# A nanobody against a bacterial GIY-YIG nuclease family protein

Target sequence: MFFVYILKCADGSYYTGQTDNLERRVNEHRHGTYCAYTSQRRPIELVFSEAFESRHAALSAEQQIKGWSRAKKEALIEGDFDRISKLASRKKA

Starting nanobody, numbered sequentially along the chain: QVQLVESGGGLVQVGGSLRLSCVVSGSVSRIISMGWYRQAPGKRREMVADIRSDGSTEYAGSVKGRFTISRDNAKKTSYLQMNNVKPEDTGVYYCRLFNFLEYWGQGTQVTVSS

All structures and outcomes here are computed predictions, untested by experiment.

## CDR3 and the target surface beneath it

Should the binder carry F to V at position 100, its predicted affinity will fall sharply. In the starting design, this CDR3 ring rests against target F48, E50, L76 and F81. The mutant has no reliable placement, perhaps because valine is too short to fill this largely hydrophobic patch.

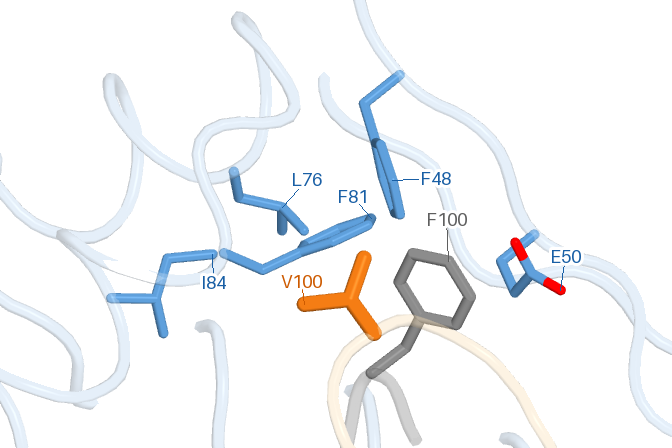
F to V at position 100 near target F48, E50, L76 and F81, with the old side chain gray, the new one orange and target residues blue. Dashes in these pictures mark polar contacts in a single prediction; the text follows the consensus of the predictions, so the two can differ.

Once E to A at position 102 is made, the binder is predicted to grip the target far more loosely than the running best does. E102 forms a salt bridge with target K72 and hydrogen-bonds to target Q64 through its backbone. Alanine keeps the backbone, so the missing charge is the likelier reason no clear complex emerges.

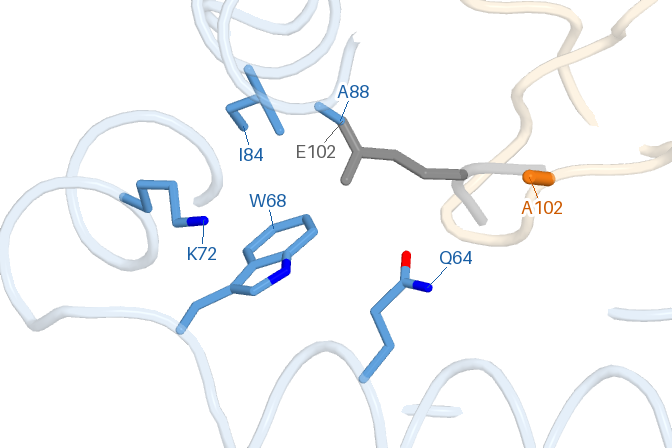
E to A at position 102, with target Q64, W68 and K72.

Taken together, R to W at position 96 and E to M at position 102 appear to strongly disfavor predicted binding. Binder R96 hydrogen-bonds to target S85 and lies against A88. Tryptophan brings a rigid ring to that spot, while methionine cannot pair with target K72. Either could explain the uncertain docking.

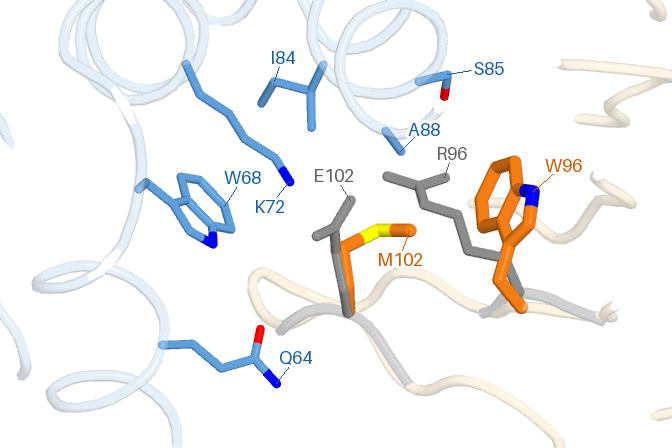
R to W at position 96 and E to M at position 102, overlaid on the earlier pose near target K72, S85 and A88.

Should the binder carry F to Y at position 100 and L to I at position 101, its predicted affinity will rise sharply. Y100 keeps the old ring's contacts, reaches target F52 and adds a hydrogen bond to target E50, a natural partner for its hydroxyl. Where L101 touched target S60, A61 and Q64, I101 touches A57, S60 and A61. Binder M47 loses its backbone hydrogen bond to target S89 but now meets S85, and binder R45 meets S89. Neither mutation can be credited alone, and both carry forward in the new running best.

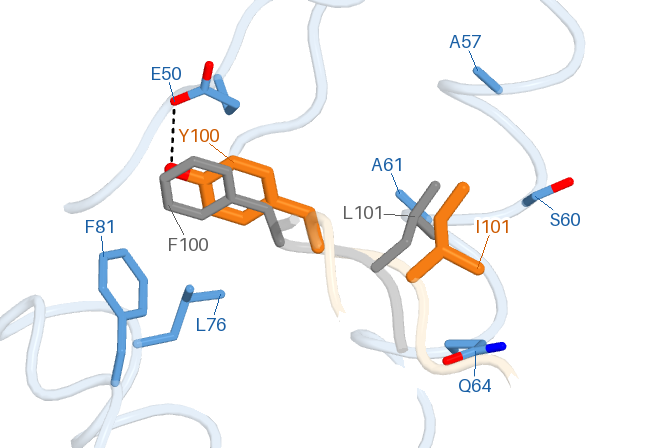
F to Y at position 100 and L to I at position 101, with target E50, A57, S60, A61 and F81.

Once N to F at position 99 and E to T at position 102 are made, the modelled grip is much looser than the running best's. Binder N99 only grazes target F52, whereas E102 pairs with target K72 and now also leans on W68. Losing that charge may again unsettle the complex, though the added ring could contribute.

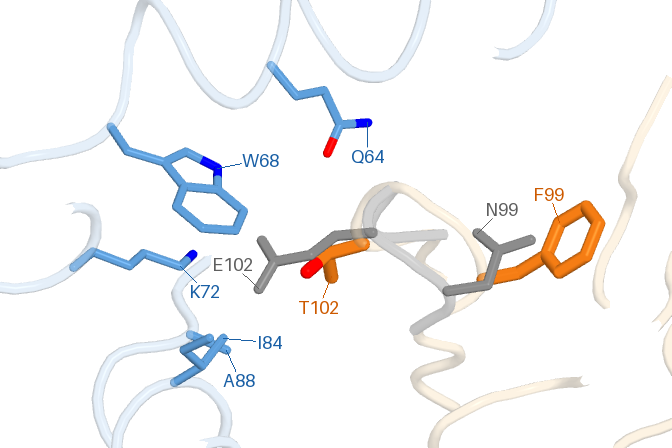
N to F at position 99 and E to T at position 102, overlaid on the earlier pose near target Q64, W68 and K72.

## The loops around target S85, F81 and A61

Taken on its own, D to N at position 50 appears to strongly disfavor predicted binding. This CDR2 aspartate hydrogen-bonds to target S85 but sits near the like charge of target D82. Asparagine should relieve that repulsion and can still hydrogen-bond, so the contacts do not explain why the mutant has no dependable placement.

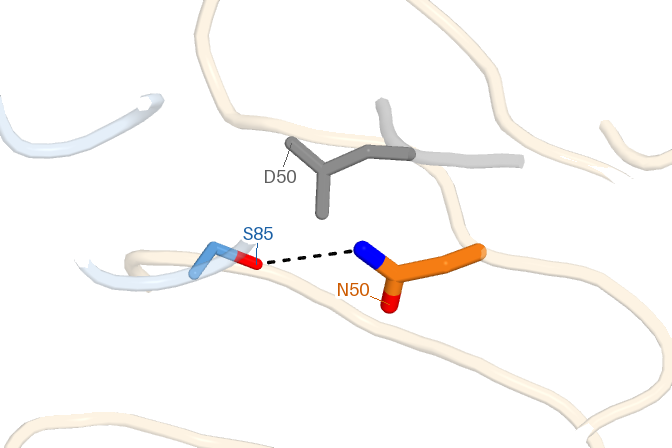
D to N at position 50, beside target S85.

Should the binder carry R to D at position 96 and Y to F at position 100, its expected affinity will drop steeply. Aspartate shortens the side chain facing target S85 and A88 and reverses its charge, while phenylalanine lacks the hydroxyl for target E50. The starting design docks with F100, which casts suspicion on D96 without isolating it.

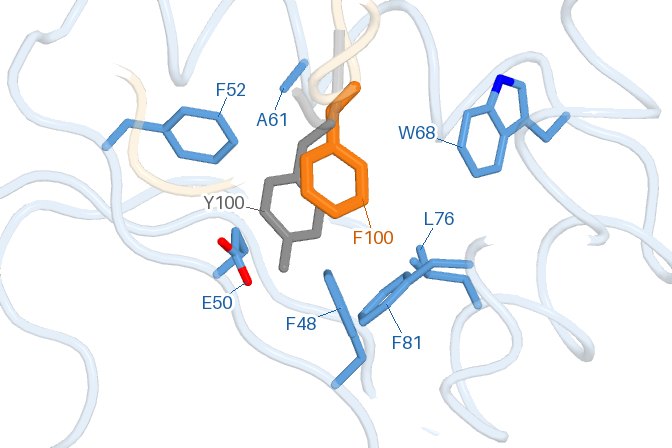
Y to F at position 100, with target F48, E50, F52 and F81.

Once I to A at position 32 and F to L at position 98 are made, the binder is predicted to hold on far more loosely than the running best. I32 in CDR1 touches target F81, and F98 in CDR3 nestles against target W68, F81 and I84. Both replacements are smaller, so reduced hydrophobic cover plausibly leaves the binding mode unresolved.

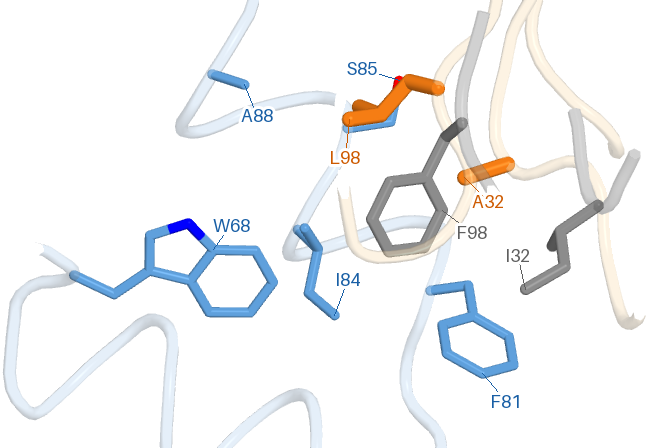
I to A at position 32 and F to L at position 98, with target W68, F81 and I84.

As a pair, D to T at position 50 and Y to S at position 100 appear to weigh heavily against predicted binding. Threonine alters the hydrogen-bond partner of target S85, and serine removes the ring lying on target F48, F52, L76 and F81. No convincing complex results, and the two effects cannot be separated here.

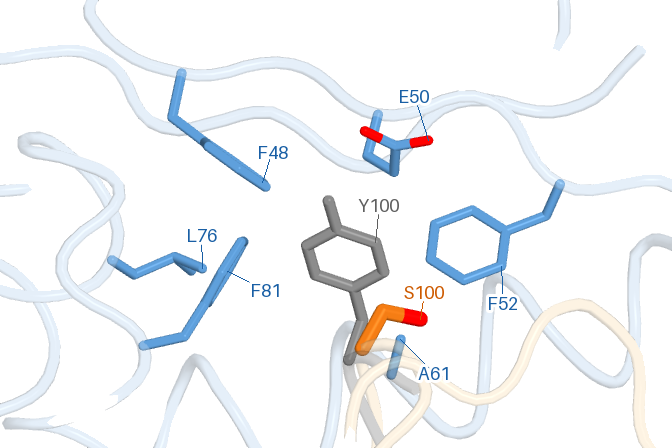
Y to S at position 100, overlaid on the earlier pose near target F48, E50, F52 and F81.

Should the binder carry E to L at position 102, its computed affinity will fall a long way. Leucine might still lean on target W68, but it cannot form the salt bridge with K72. As with alanine, the placement becomes uncertain, suggesting that charge matters more here than bulk.

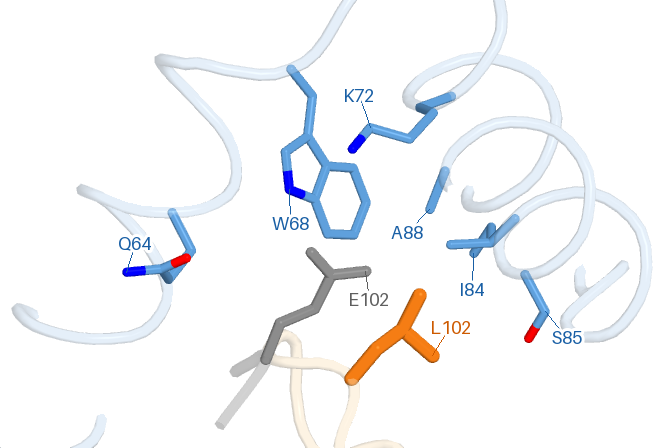
E to L at position 102, with target Q64, W68 and K72.

Once I to S at position 101 is made, the predicted grip is far weaker than the running best's. I101 covers the small helical residues A57, S60 and A61 of the target. A short, polar serine probably leaves that surface exposed, and the mutant finds no settled position.

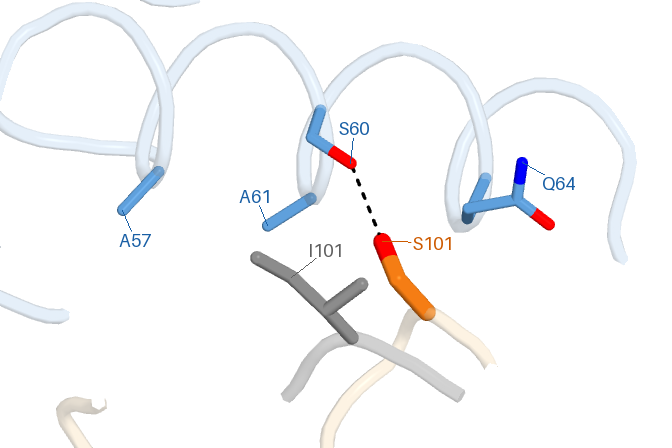
I to S at position 101, with target A57, S60 and A61.

## CDR1 and the neighboring CDR3 contacts

Taken on its own, S to H at position 33 appears to favor predicted binding. Binder S33 only brushes target S85, while H33 hydrogen-bonds to it and rests against target F81 and D82. A compact polar ring seems to suit this mixed surface. Binder R45, M47 and E102 lose their contacts with target S89, S85 and W68 respectively, yet the mutant becomes the running best.

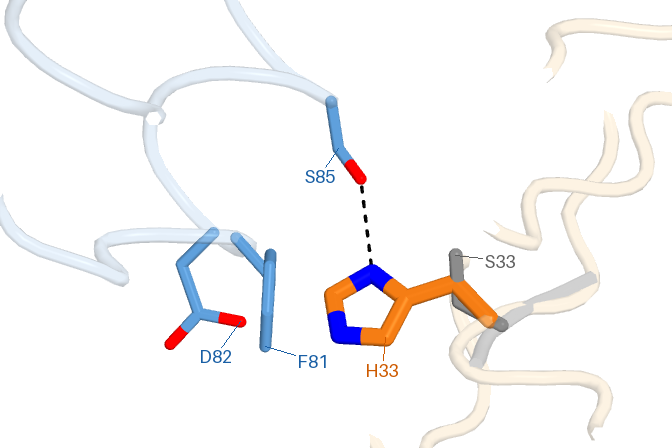
S to H at position 33, with target F81, D82 and S85.

Should the binder carry H to Y at position 33, its predicted affinity will drop sharply. Tyrosine is longer than histidine and holds its polar group farther out. It may crowd target F81 and D82 or miss the hydrogen bond to S85, though the docking is too uncertain to tell.

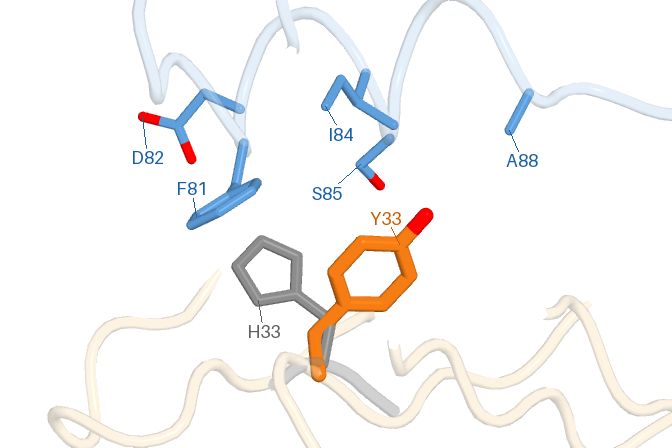
H to Y at position 33, with target F81, D82 and S85.

Once R to Y at position 30 and R to H at position 96 are made, the modelled grip is much looser than the running best's. Binder R30, salt-bridged to target E50 at the start, now only skims it, while R96 still meets target S85 and A88. Histidine may not reach as far, but either mutation could be responsible.

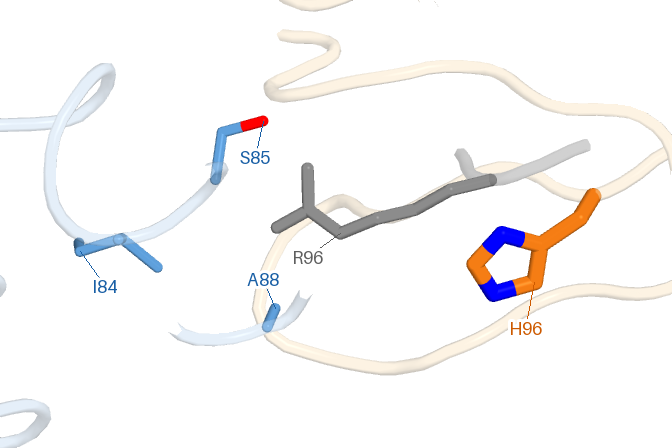
R to H at position 96, with target I84, S85 and A88.

Taken on its own, Y to H at position 100 appears to strongly disfavor predicted binding. Histidine is smaller and more polar, so it probably cannot both fill the patch at target F48, F52, L76 and F81 and bond to E50. No trustworthy complex emerges.

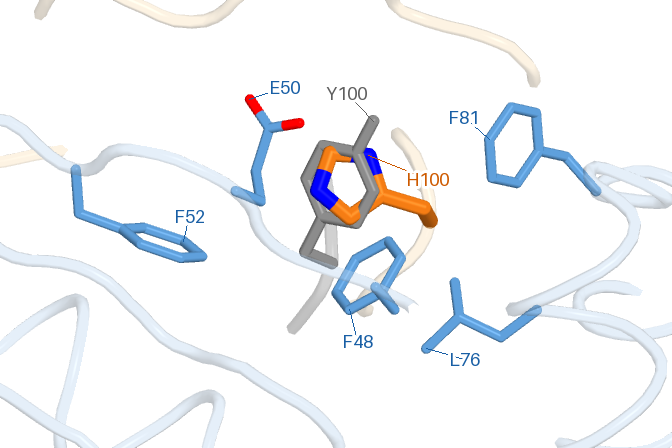
Y to H at position 100, with target F48, E50, F52, L76 and F81.

Should the binder carry I to M at position 32 and H to S at position 33, its expected affinity will fall steeply. Serine gives up the histidine's contacts with target F81, D82 and S85, and flexible methionine replaces the branched side chain on F81. Earlier designs dock with S33, so M32 likely contributes to the ill-defined placement.

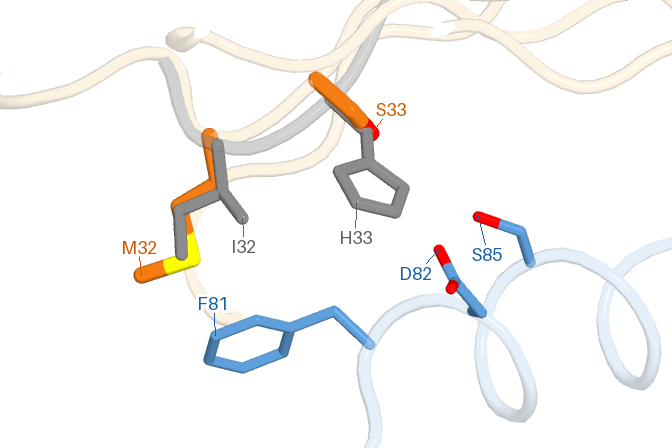
I to M at position 32 and H to S at position 33, overlaid on the earlier pose near target F81, D82 and S85.

Once Y to S at position 100 is made, the binder is predicted to grip far more loosely than the running best. Serine retains a hydroxyl but probably reaches neither target E50 nor the surrounding hydrophobic residues. As with valine and histidine, the docking is unclear, which points to a need for a large ring.

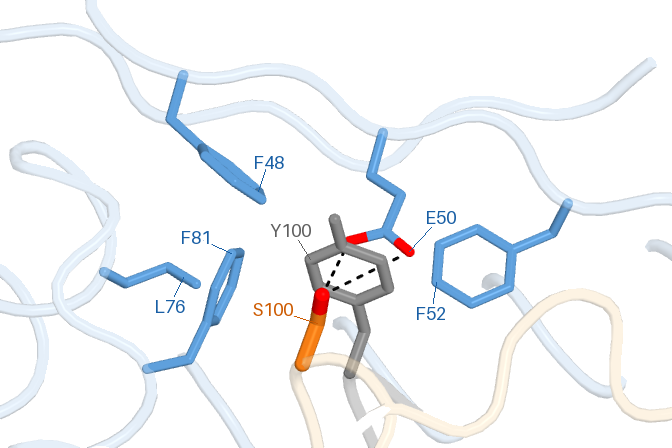
Y to S at position 100, with target F48, E50, F52, L76 and F81.

## What the target wants

The best design overall combines H33, Y100 and I101. It has a confidently modelled interface and is predicted to bind far better than the start.

Final sequence: QVQLVESGGGLVQVGGSLRLSCVVSGSVSRIIHMGWYRQAPGKRREMVADIRSDGSTEYAGSVKGRFTISRDNAKKTSYLQMNNVKPEDTGVYYCRLFNYIEYWGQGTQVTVSS

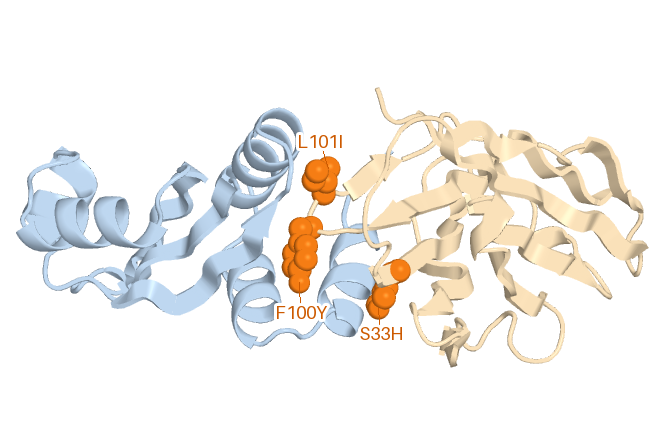
The final complex, with the target pale blue, the binder pale orange and side chains that differ from the start as orange spheres.

The predictions favor a large aromatic at binder position 100, against target F48, F52, L76 and F81. Tyrosine, which also bonds to target E50, does best when accompanied by a hydrophobic isoleucine at 101 over target A57, S60 and A61. They also favor glutamate at 102 for target K72, and histidine at 33 with aspartate at 50 for target S85.

Binder R96, facing target S85 and A88, and I32 and F98, on target F81, look worth keeping, although they change only in double mutants. The salt bridge from binder R52 to target D82 and the framework contacts of Y37 and W104 with target A88 persist but are untested.

The predictions argue against smaller side chains at 100, serine at 101, tyrosine at 33 and removing the negative charge at 50 or 102.